Mutating a nanobody against a Paracoccus nuclear transport factor 2 family protein

Target, possibly one domain of the full protein: MQIFLKDSHAYPGCRADLPGDPPAAGTDVVLSFADGIEAPGRLSPTAEGLRLVIASYRTAAGTPIAPKAWLLRRDDAGWKIAARLPDPA

Starting nanobody: QVQLVESGGGLVQAGGSLRLSCAASGFTGRVWRMEWYRQAPGKEREGVARIRMAGHGTRYADSVKGRFTISRDNAKNTVYLQMNSLKPEDTAVYYCNVHVVSDRMRLESYWGQGTQVTVSA

A model of the two together, with the target as the first chain:
Amino acid sequence: MQIFLKDSHAYPGCRADLPGDPPAAGTDVVLSFADGIEAPGRLSPTAEGLRLVIASYRTAAGTPIAPKAWLLRRDDAGWKIAARLPDPA
Amino acid sequence: QVQLVESGGGLVQAGGSLRLSCAASGFTGRVWRMEWYRQAPGKEREGVARIRMAGHGTRYADSVKGRFTISRDNAKNTVYLQMNSLKPEDTAVYYCNVHVVSDRMRLESYWGQGTQVTVSA
Repeated sequence: MQIFLKDSHAYPGCRADLPGDPPAAGTDVVLSFADGIEAPGRLSPTAEGLRLVIASYRTAAGTPIAPKAWLLRRDDAGWKIAARLPDPA
Repeated sequence: QVQLVESGGGLVQAGGSLRLSCAASGFTGRVWRMEWYRQAPGKEREGVARIRMAGHGTRYADSVKGRFTISRDNAKNTVYLQMNSLKPEDTAVYYCNVHVVSDRMRLESYWGQGTQVTVSA
């Protein structure tokens, strides 16, 4: 499963494309940023939406980014990052 | 301990073929991506080909497109590089690079010792 972010980094408000139905259980995903950078991710259902964990990666400029967790929610325009969640353990 | 076993290098005449292999073992977590790099004497190490271990995700350097093919065997955590129509310019030490995702969602990278490929005119 591949998830596309509409920008070169993750933040609250960033749009995401999720193909098909959201998974019913925790699922490993490929996360793609708008600039073509890819990172491993994990997507899990929650009571309030989907928990997306993005693994560590390096930006196009080479900056190291630590693992982070995000809440995804759907609205009329599709999926977006609604909030930052506590960092993964 | 993580081990990378590279094989398939050697001497070949221009126009010939070689197949490189790299098998990864001894890690915890899962393999995210495997890559081939090469370094000729006096030059910087350059990316040659890479493959994601999940889904479809191969990329090649422009200088090798149409001649080199990367493939994988996920059951063996092994990647292959089929090198056809070899040129003297392909002469280099070829390195396997493996990216592993830990249970803490951290990417870790490991390098092989390299295998020499020499293409004679």

The site spans target strands (D28 to V30, E38 to R42, V53, Y57) and loops (A55, S56, A66, P67, A89). The nanobody, numbered sequentially, meets it with R30 and W32 in CDR1, R52 in CDR2, and V101, M105, R106 and L107 in CDR3. All structures and binding outcomes here are computed, not measured. Mutations are always in the nanobody, and each variant is compared with the working design, the best one so far.

1. Once V101I is introduced, the nanobody becomes a weaker binder in the prediction. This CDR3 valine rests against target P40, and isoleucine keeps that contact while also reaching target A55. The contacts don't explain the loss.

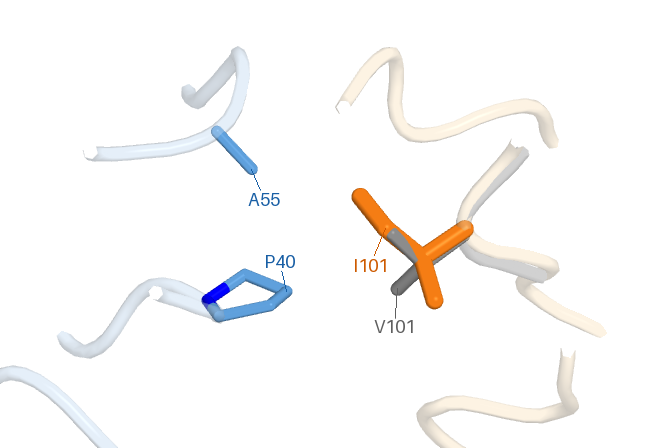
V101I beside target P40 and A55, with the old side chain gray, the new one orange and target residues blue. The close-ups each come from a single predicted structure, whose polar contacts are dashed; the text follows the consensus of the predictions, so the two can differ.

2. With V101Y+R106T adopted, the nanobody is predicted to bind more loosely. Tyrosine still meets target P40, but threonine only grazes target P67, where arginine sat firmly. Nanobody R30 also ends up near target R42, a potentially repulsive pairing. Neither mutation is isolated.

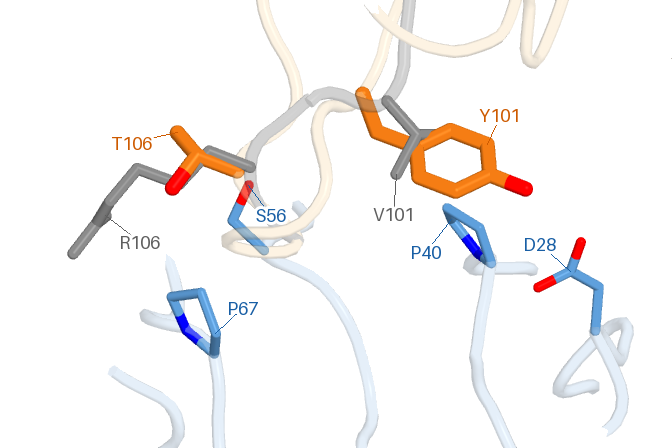
V101Y+R106T with target D28, P40, S56 and P67.

3. With R104E+L107Y installed, the nanobody is expected to be a far inferior binder. Originally, R104 skims target P67 and A89, while L107 lies against target P40 and hydrogen-bonds through its backbone to target S56. The variant has no reliable modelled placement, so there are no new contacts to interpret.

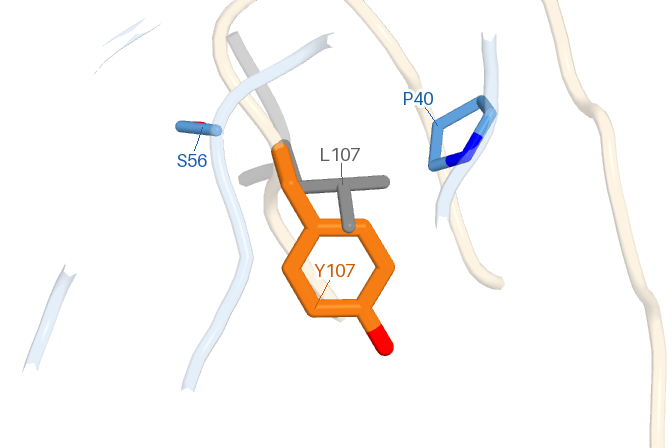
L107Y with target P40 and S56.

4. R52H+R104G produces weaker predicted binding. R52 lies against target V30 and forms a salt bridge with target E38, whereas the shorter, mostly neutral histidine hardly reaches either. Nanobody R33 and R50 pick up E38, and position 104 stays peripheral, so losing R52 is the likelier cause.

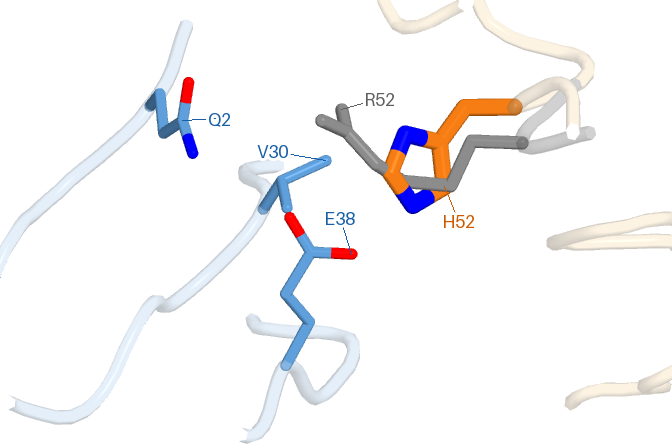
R52H with target Q2, V30 and E38.

5. Once M105T is introduced, the nanobody becomes a much weaker binder in the prediction. Methionine nestles against target G41, V53 and A55, and its backbone hydrogen-bonds to that of target S56. With threonine, no dependable complex emerges. A short, polar, branched side chain probably cannot fill that hydrophobic patch.

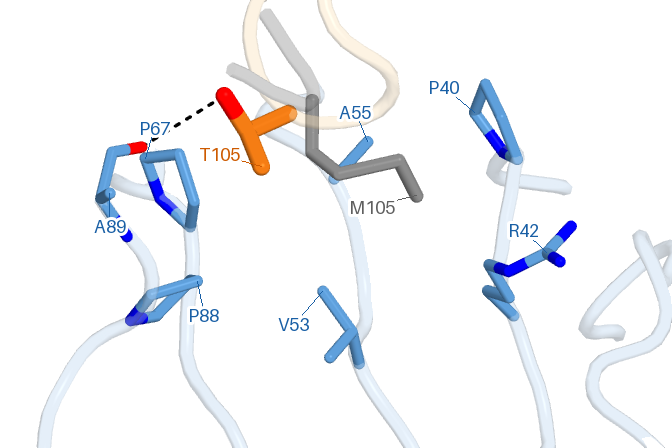
M105T with target P40, R42, V53, A55 and nearby residues.

6. The R104W+L107S variant is predicted to bind more loosely. Tryptophan settles against target A89, and serine keeps the P40 contact and the backbone bond to S56. Nanobody R33 and R50 gain salt bridges to target E38, and R52 a hydrogen bond to target Q2. Serine offers less hydrophobic surface than leucine, but these contacts leave the loss unexplained.

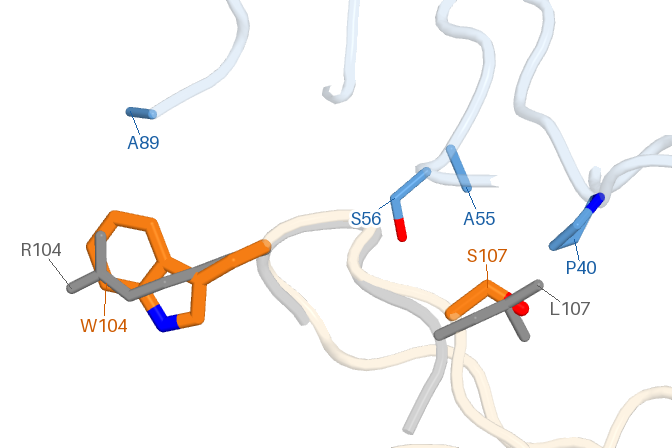
R104W+L107S with target P40, A55, S56 and A89.

7. With R52I+R104N installed, the nanobody is expected to be an inferior binder. Isoleucine touches target E38 but cannot pair with its charge, and the V30 contact goes, though nanobody R50 bridges to E38. Asparagine stays as marginal as R104 was, which again points to position 52.

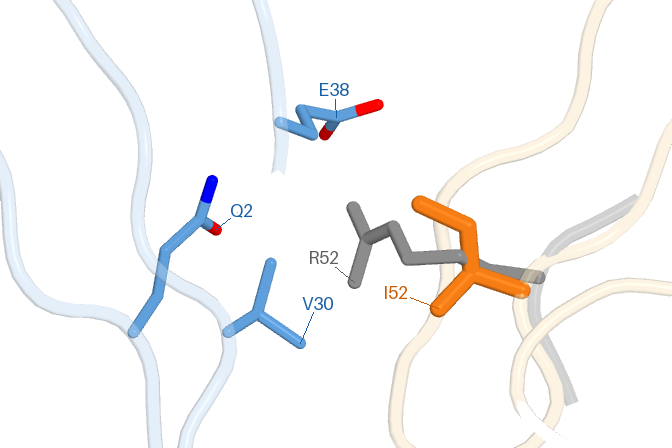
R52I with target Q2, V30 and E38.

8. R104T leaves predicted binding essentially unaltered. Threonine, like arginine, only brushes target P67 and A89, so the positive charge here appears dispensable.

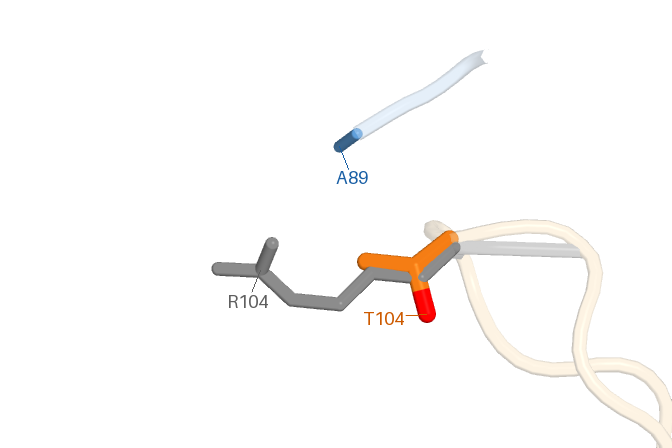
R104T near target A89.

9. Once R52D is introduced, the nanobody becomes a weaker binder in the prediction. Aspartate makes no lasting target contact, and nanobody W32 loses its contact with target E38. A short acid plausibly suits this acidic neighbor poorly, and new salt bridges to E38 from nanobody R33, R50 and R59 don't compensate.

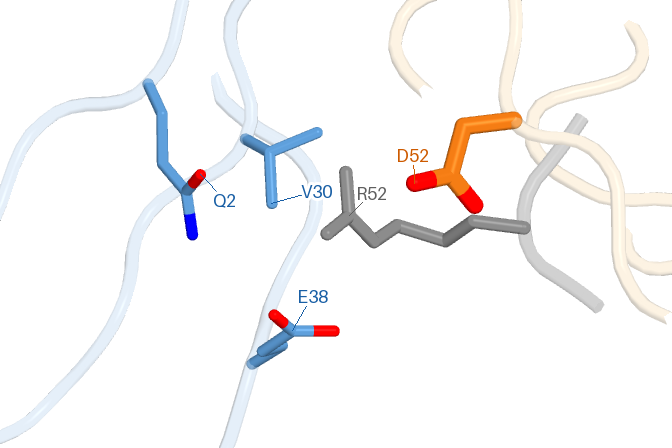
R52D with target Q2, V30 and E38.

10. The R104L variant is predicted to bind about as before. Leucine also just skims target P67 and A89. Charged, polar and hydrophobic side chains have now fared alike here, as expected at the rim of an interface.

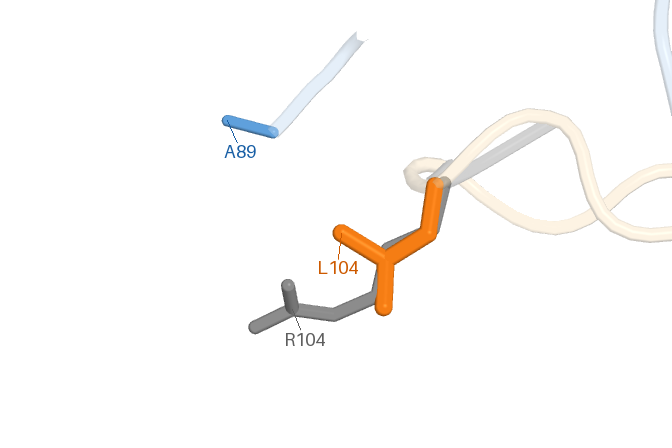
R104L near target A89.

11. With V101I+R104E installed, the nanobody is expected to be an inferior binder. Isoleucine keeps the contact with target P40, and glutamate stays on the fringe near target P67 and A89. V101I loses on its own, so the glutamate need not be responsible.

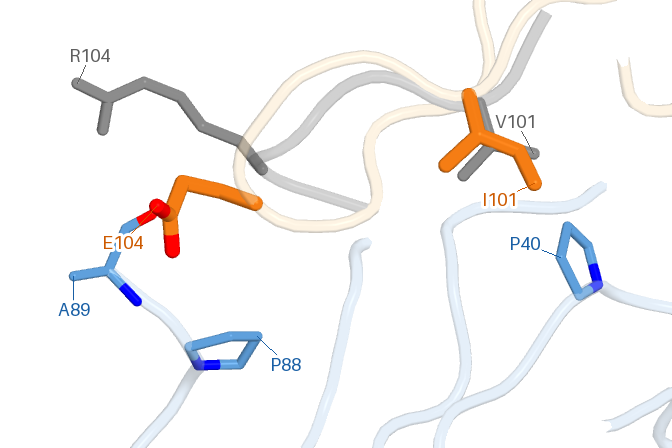
V101I+R104E with target P40, P88 and A89.

12. R52N produces weaker predicted binding. Asparagine keeps the contact with target V30 but loses the salt bridge to target E38, and nanobody R30 sits near the like-charged target R42. Nanobody R33 and R50 again take up E38 without rescuing the variant, suggesting that the charge has to come from position 52.

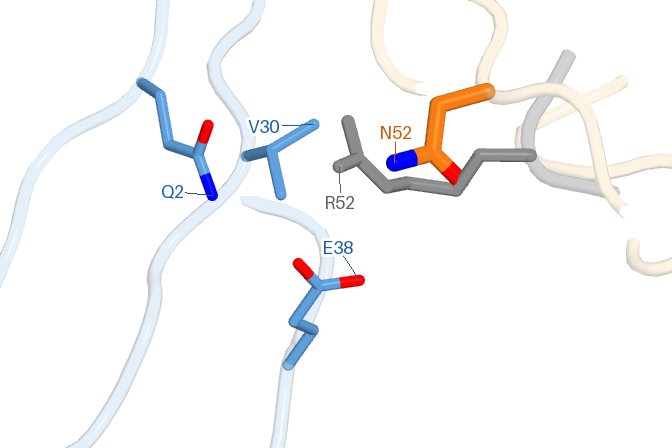
R52N with target Q2, V30 and E38.

13. Once R106N is introduced, predicted binding is neither clearly tighter nor weaker. Asparagine trades arginine's firm contact with target P67 for a light touch on S56 and P67, while nanobody R104 settles against target A89. Arginine seems unnecessary at 106, which hints that the tyrosine was the problem in variant 2.

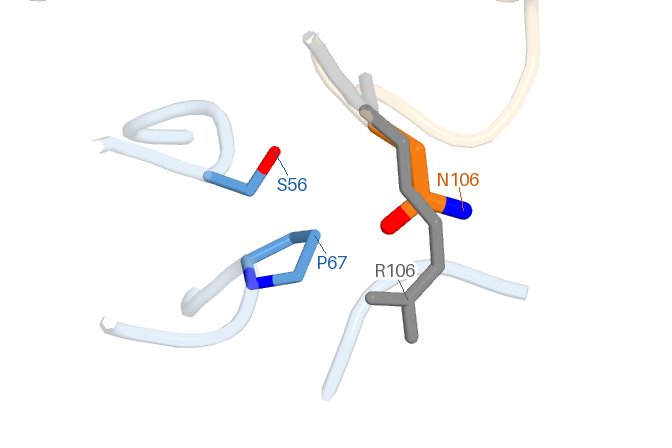
R106N with target S56 and P67.

14. The M105L+L107F variant is predicted to bind far more loosely. It replaces both side chains whose backbones bond to target S56, and no trustworthy docked arrangement results. Both replacements are hydrophobic, so shape may be the issue, though either mutation could be responsible.

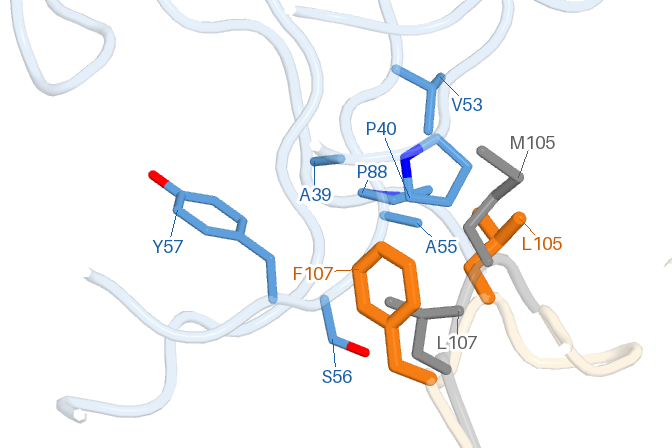
M105L+L107F with target P40, V53, A55, S56 and nearby residues.

15. With R52N+L107W installed, the nanobody is expected to be an inferior binder. Tryptophan spreads over target P40, S56 and Y57 and keeps the backbone bond, so a large ring can fit at 107. However, positions 52 and 32 both lose their hold on target E38. R52N already loses alone, leaving tryptophan's own effect unclear.

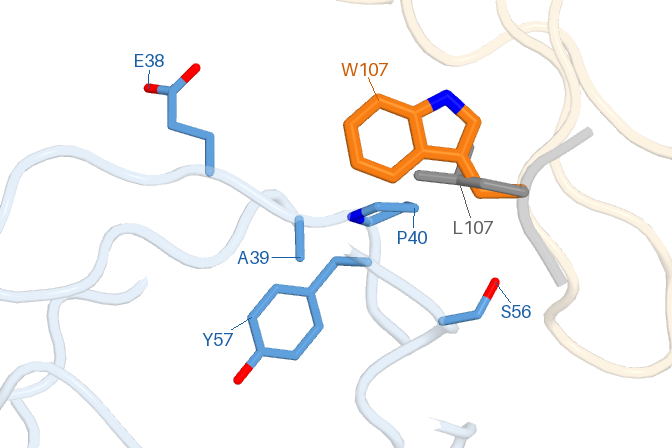
R52N+L107W, showing position 107 with target E38, A39, P40, S56 and Y57.

16. R106Y+L107T produces tighter predicted binding, and this becomes the working design. Tyrosine lies against target S56 as well as P67, and aromatic rings often sit well on proline. Threonine keeps the P40 contact and backbone bond while adding hydrogen bonds to the backbone and side chain of S56. A better grip on that loop is the likely reason, but neither mutation can be credited alone. Nanobody R33 and R50 also bridge to target E38, and R52 bonds to target Q2, though all of that happens in variant 6 too.

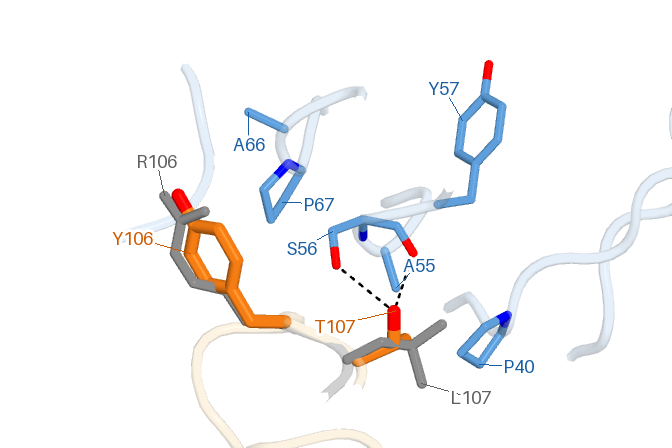
R106Y+L107T with target P40, S56, Y57, P67 and nearby residues.

17. Once A54I is added to that design, the nanobody becomes a tighter binder in the prediction, and the mutation is kept. This CDR2 alanine has no stable target contact, whereas isoleucine reaches target D28, V29 and V30. Burying more of that strand probably outweighs nanobody R30 losing its close packing against D28, especially as their salt bridge remains.

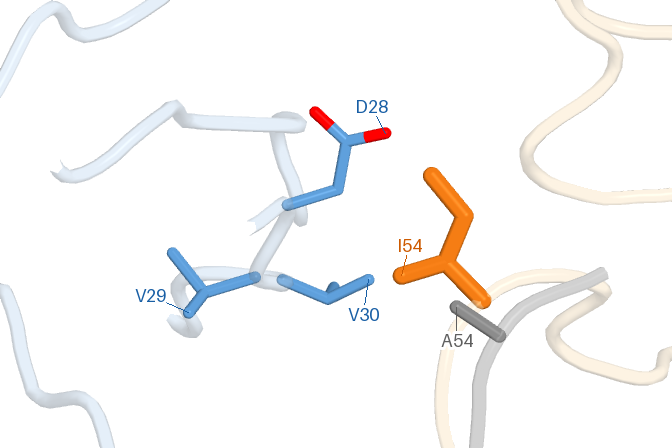
A54I with target D28, V29 and V30.

The best design overall is A54I+R106Y+L107T, which has a confidently modelled interface and is predicted to bind better than the starting nanobody: QVQLVESGGGLVQAGGSLRLSCAASGFTGRVWRMEWYRQAPGKEREGVARIRMIGHGTRYADSVKGRFTISRDNAKNTVYLQMNSLKPEDTAVYYCNVHVVSDRMYTESYWGQGTQVTVSA

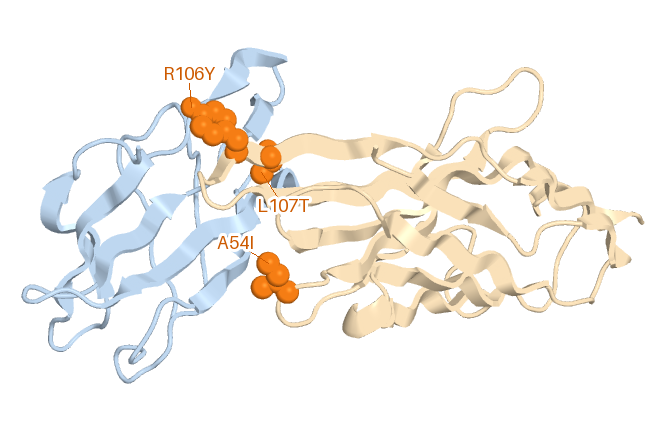
The final complex, with the target pale blue, the nanobody pale orange and the mutated side chains as orange spheres.

So what does this target want? Along its strands, the predictions favor positive charge beside hydrophobic contact. That means arginine at nanobody position 30 for target D28, arginine at 52 for target V30 and E38, and isoleucine at 54 over target D28 to V30. Nanobody W32 covers target V30 and E38 to P40, though it is never varied.

In CDR3, the predictions favor a small valine at 101 against target P40 and a long, flexible methionine at 105 against target G41, V53 and A55. They also favor tyrosine at 106 together with threonine at 107 to hold target S56 and P67. Position 104 accepts threonine or leucine without benefit.

The predictions argue against replacing R52, even when other arginines reach target E38, and against enlarging V101 or replacing M105. Tyrosine or phenylalanine at 107 also deserves caution, although each appears only alongside another mutation. Extra contacts alone are a poor guide, since several variants gain them and are still predicted to bind more weakly.